Antibody Fv design against a Rhodococcus colicin D immunity protein domain-containing protein

Target sequence: MSAIGRAAEQALIFIPTIEAFVDGRNNADVFEKAYLRLVKRTPGILEREVSEIVNGLFGDVDAYVAEDRLRGDDDLDAGQLLTCATAALVKLRQLSRDG

Starting Fv: VH: QVQLVQSGAEVKKPGASVKVSCKGSGYTFTASFLHWVRQAPGQRLEWIGEILFLLRITKYNQKFKGRVTLTVDISASTAYMELSSLRSEDTAVYYCARDDGLVGYYLDIWGQGTLVTVSS VL: DVVMTQSPLSLPVTPGEPASISCRSSQSLLDDLGDYDLNWYLQKPGQSPQLLIYGASNRDSGVPDRFSGSGSGTDFTLKISRVEAEDVGVYYCMQSLELPWTFGQGTKVEIK

The site is mostly helical, with an uncharged patch (L12, I13, P16, T17, A20, L38) alongside basic K33, R37, K40 and R41. Binder residues carry H: or L: for the heavy or light chain and are numbered sequentially along each; target residues have no prefix. Every structure and binding effect here is computed rather than measured. Each trial modifies the incumbent, the best design so far.

1. H:T30L/H:L102D yields a binder predicted to grip the target about as firmly as the starting design. In CDR-H1, H:T30 rests against L12 and P16, whereas leucine finds no lasting contact. In CDR-H3, H:L102 packs against T17, whereas aspartate only grazes T17 and A34. The contacts do not explain why these losses cost so little. The starting design remains the incumbent.

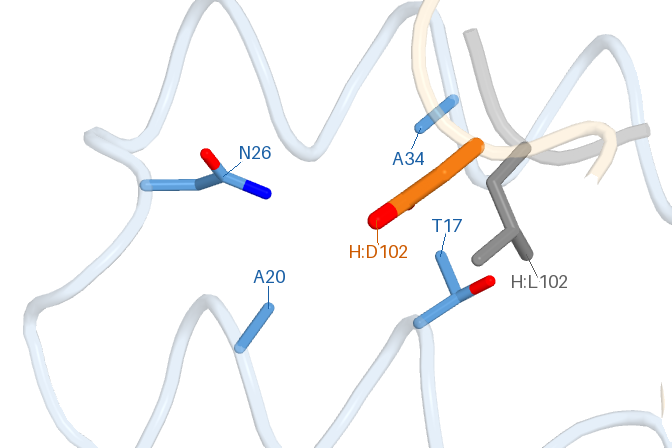
H:L102D, with the old side chain in gray, the new one in orange, and target T17, A20, N26 and A34 in blue. Each close-up shows one of several predicted models, with close polar atoms joined by dashes; the text counts only contacts that most of the models share.

2. When H:G101F/L:D37L is modeled, the complex is stabilized. H:G101 in CDR-H3 only brushes R41, while phenylalanine lies against I13, L38 and R41. Neither residue at L:37 in CDR-L1 holds a steady contact. Burial of the ring plausibly outweighs a lost backbone hydrogen bond from H:V103 to R37, though the replacements are not tested separately. Both carry forward.

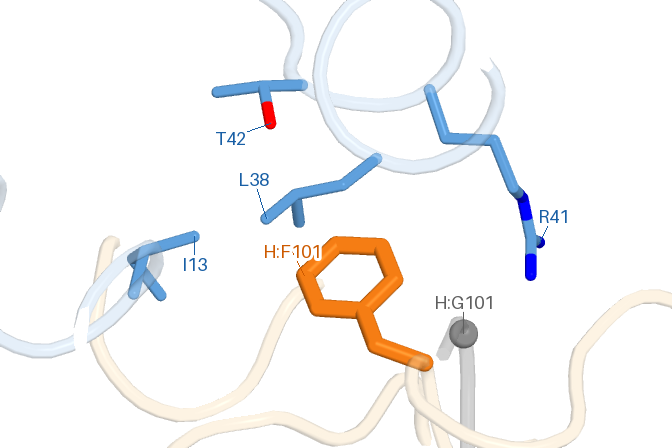
H:G101F with target I13, L38, R41 and T42.

3. The predicted effect of H:D99E/H:Y105L on binding is positive. Both sit in CDR-H3. Glutamate keeps the salt bridge to R41, while leucine retains the tyrosine's packing against R37 but not R41. The longer acid may reach R41 more comfortably, but either replacement could be responsible. The pair joins the incumbent.

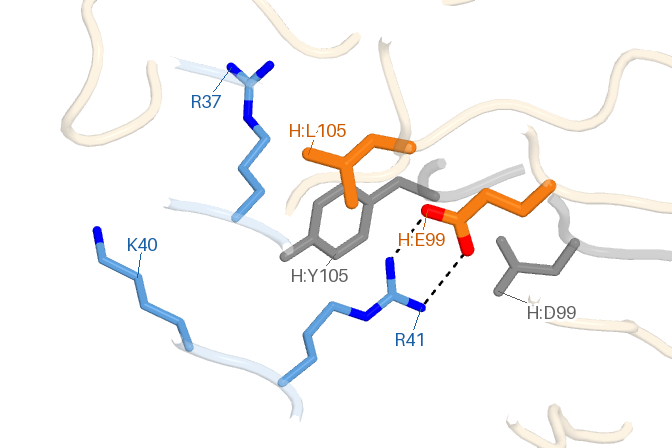
H:D99E/H:Y105L with target R37, K40 and R41.

4. Predicted consequence of H:Y27D/H:L102W: weakened binding. H:27 in CDR-H1 has no stable target contact before or after. Tryptophan at H:102 meets A20 where leucine meets P16, and neighboring H:F101 leaves I13 and L38 for P16. The bulky indole may displace the loop, although an indirect effect of H:Y27D is also possible. The incumbent stands.

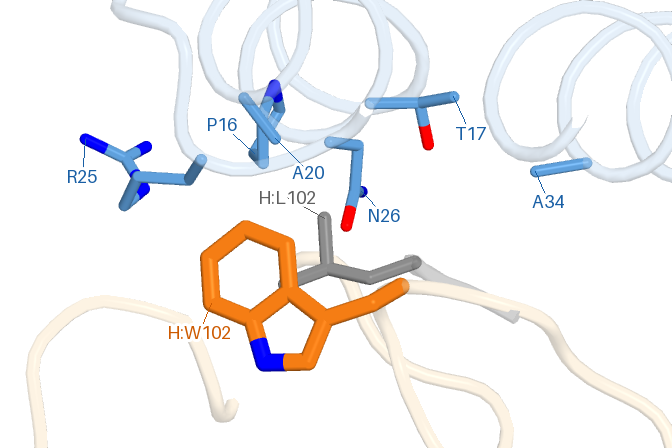
H:L102W with target P16, T17, A20 and their neighbors.

5. Between the incumbent and the H:E99D/H:F101G variant, the better predicted binder is the incumbent. The restored aspartate still pairs with R41, but glycine gives up the packing against I13 and L38 and a backbone hydrogen bond to T17. Emptying that hydrophobic space is a likely cost, though the shorter acid may contribute.

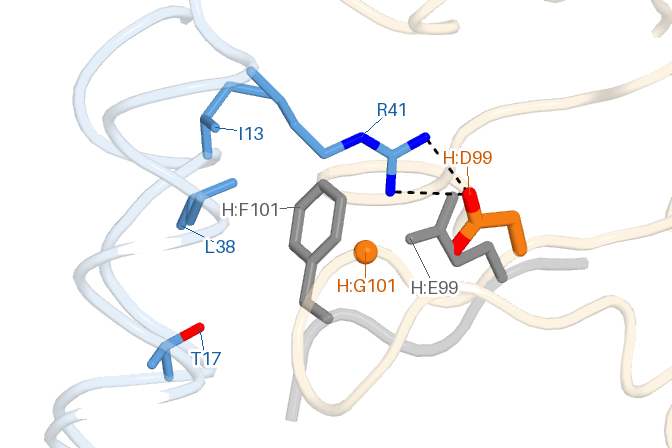
H:E99D/H:F101G with target I13, T17, L38 and R41.

6. With H:E99D/L:L37D included, the binder is expected to underperform the incumbent. The salt bridge from H:99 to R41 survives, and L:D37 forms one with target R37, which leucine hardly reaches. These contacts do not explain the decline. Trials 3, 5 and 6 all fit a preference for glutamate at H:99, but none isolates it. Neither reversion is kept.

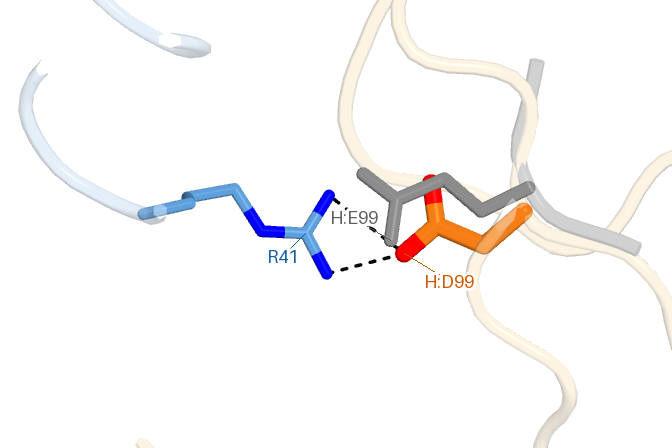
H:E99D with target R41.

7. H:F33Y/H:L54F yields a binder predicted to hold the target far less firmly than the incumbent does. Tyrosine in CDR-H1 preserves the packing against R41 and adds a hydrogen bond to its backbone. Phenylalanine in CDR-H2 keeps L12 and I13 and also reaches E9. However, H:L52 and H:F101 lose I13, and H:F101 loses L38, suggesting that the added bulk disturbs nearby packing. The pair is dropped.

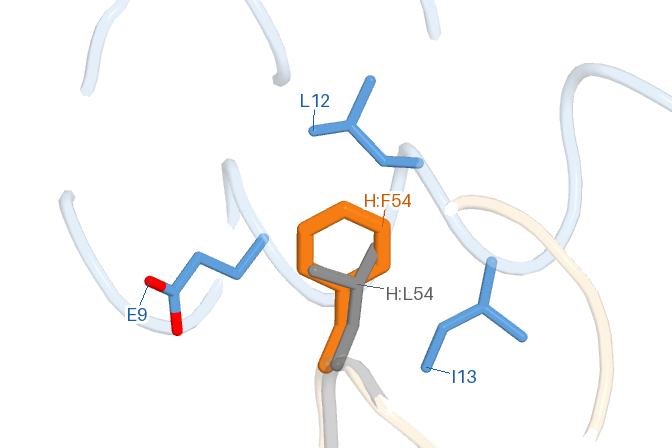
H:L54F with target E9, L12 and I13.

8. When H:L52K/H:L54F is modeled, the complex is strongly destabilized. In CDR-H2, lysine trades the leucine's contact with I13 for packing and a backbone hydrogen bond at R41, bringing like charges together. H:F54 again adds E9 to L12 and I13. Repulsion is a plausible cost, but H:L54F appears in this large decline and the previous one, so it is also suspect. The incumbent is unchanged.

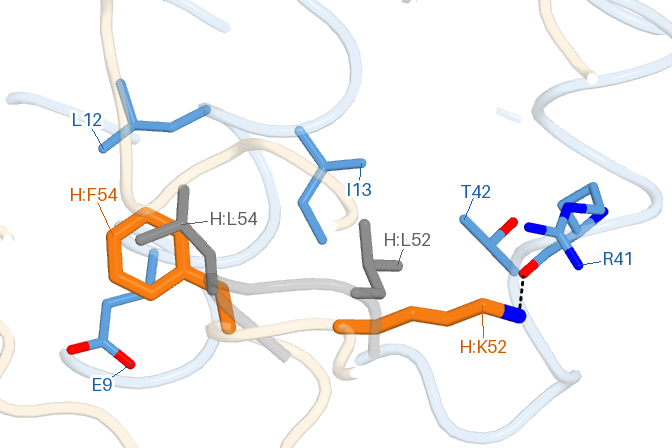
H:L52K/H:L54F with target E9, L12, I13, R41 and T42.

9. The computed effect of H:E99M on binding is strongly negative. Methionine is similar in length to glutamate but uncharged, and the salt bridge to R41 gives way to a glancing contact. H:F101 also loses I13. This single replacement points to a need for negative charge beside R41, and H:E99 stays.

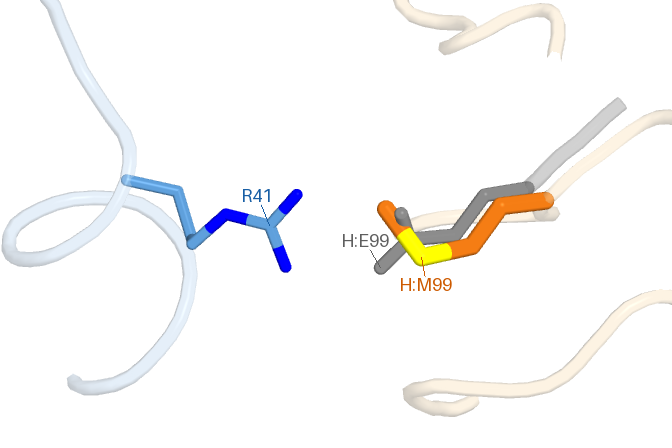
H:E99M with target R41.

10. Predicted consequence of H:F33V/H:R56P: weaker binding. Valine scarcely reaches R41, which the H:F33 ring lies against. Proline in CDR-H2 removes the salt bridge from H:R56 to E9, offers no steady contact in return, and may constrain the loop. Either replacement could account for the result, and neither is kept.

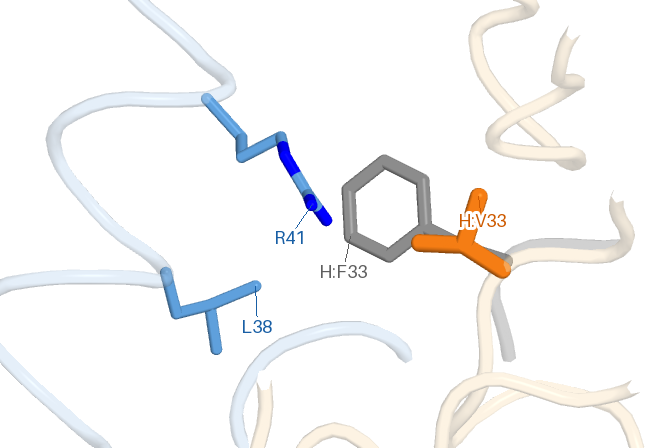
H:F33V with target L38 and R41.

11. Between the incumbent and the H:F53L variant, the better predicted binder is the variant. Neither side chain at this CDR-H2 position steadily touches the target. Elsewhere, H:L55 gains packing against E9 and H:L102 against A20, so the benefit is probably indirect, perhaps through how the loops settle. H:F53L carries forward.

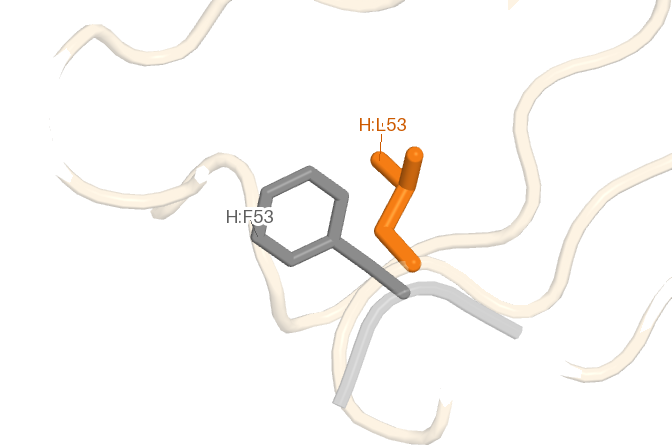
H:F53L, with no target residue near enough to be drawn.

12. With H:L55Y/H:L102G included, the binder is expected to fall far short of the incumbent. H:L55 in CDR-H2 lies along E9, Q10 and I13; tyrosine retains only I13 and picks up P43. Glycine at H:102 exchanges packing against T17 and A20 for faint contacts. H:L52 also loses I13 and H:L54 loses L12, suggesting a looser fit along this helix. Both leucines stay.

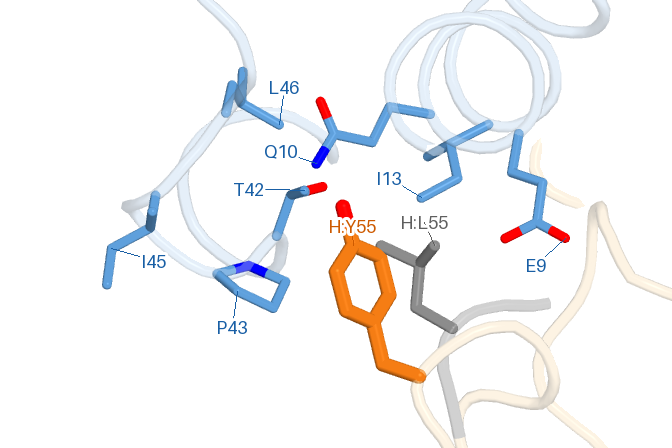
H:L55Y with target E9, Q10, I13, P43 and their neighbors.

13. L:D35I yields a binder predicted to grip far less firmly than the incumbent. Isoleucine in CDR-L1 still rests against K33 but cannot form the aspartate's salt bridges to K33 and R37. With no other contact changing, lost charge pairing is the likely cause. L:D35 stays.

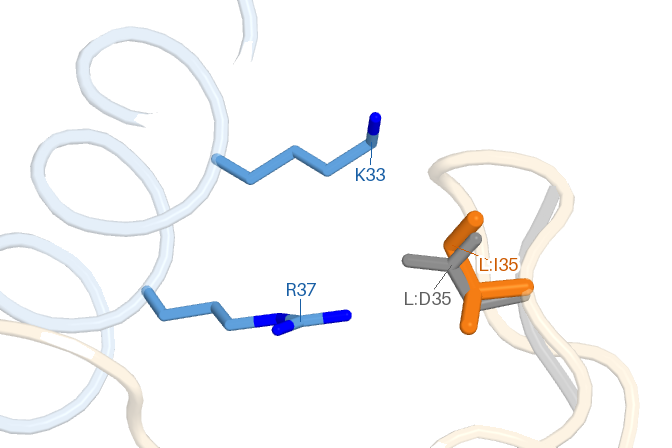
L:D35I with target K33 and R37.

14. When H:F33N/H:L102M is modeled, the complex is greatly destabilized. Asparagine only skims R41, losing the ring's packing, while methionine keeps A20 and swaps T17 for P16. As in trial 10, a small residue at H:33 may leave R41 poorly covered, though its share of the decline is not isolated. The pair is discarded.

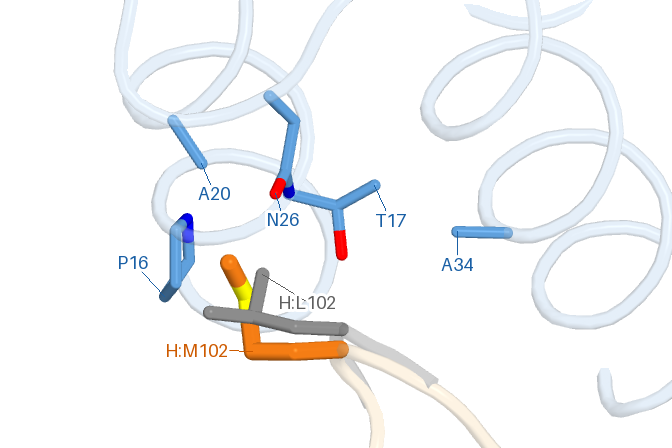
H:L102M with target P16, T17, A20, N26 and A34.

15. The predicted effect of H:L102I/L:D35S on binding is strongly negative. Isoleucine contacts P16 instead of T17 and A20. Serine hydrogen-bonds to K33 and R37 in place of the salt bridges. Read with trial 13, this suggests that neutral polarity cannot substitute for charge, although H:L102I may contribute. The incumbent stands.

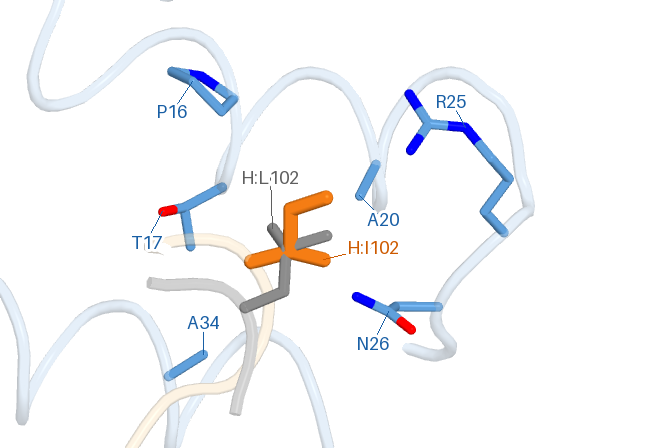
H:L102I with target P16, T17, A20 and their neighbors.

The best design is the incumbent from trial 11, H:F53L/H:D99E/H:G101F/H:Y105L/L:D37L, which is predicted to bind far better than the starting Fv.

Final Fv: VH: QVQLVQSGAEVKKPGASVKVSCKGSGYTFTASFLHWVRQAPGQRLEWIGEILLLLRITKYNQKFKGRVTLTVDISASTAYMELSSLRSEDTAVYYCAREDFLVGLYLDIWGQGTLVTVSS VL: DVVMTQSPLSLPVTPGEPASISCRSSQSLLDDLGDYLLNWYLQKPGQSPQLLIYGASNRDSGVPDRFSGSGSGTDFTLKISRVEAEDVGVYYCMQSLELPWTFGQGTKVEIK

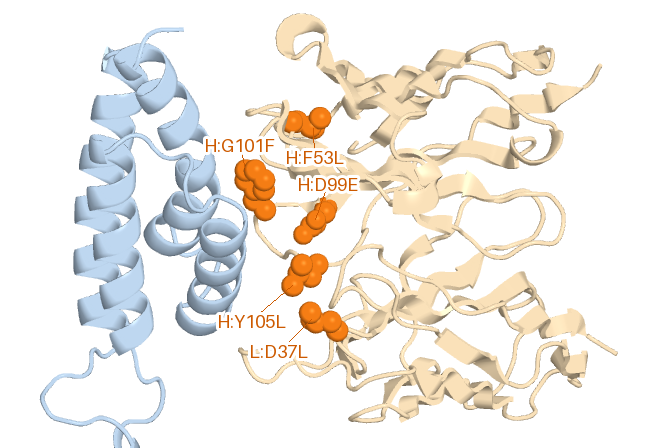
The whole final complex, with the target in pale blue, the binder in pale orange, and side chains that differ from the start as orange spheres.

The predictions favor acids facing the target's basic residues. Single replacements give the clearest evidence for H:E99 against R41 and L:D35 against K33 and R37. In the final model, H:E50 also pairs with R41, L:D31 with R37 and L:D32 with K40, though these positions are untested.

They also favor closely fitted hydrophobic side chains: H:F101 on I13 and L38, H:F33 on R41, H:L105 on R37, and leucines at H:52, H:54, H:55 and H:102 along the helix from E9 to A20. This evidence comes from paired replacements and is less certain, particularly at H:102, where aspartate is tolerated in the starting background. Leucine is preferred to phenylalanine at H:53 despite having no steady contact.

The predictions argue against neutralizing H:99 or L:35 and, more tentatively, against shrinking H:33 or H:101, putting aromatic rings at H:54, H:55 or H:102, or placing positive charge near R41. An added hydrogen bond or salt bridge does not by itself ensure better predicted binding.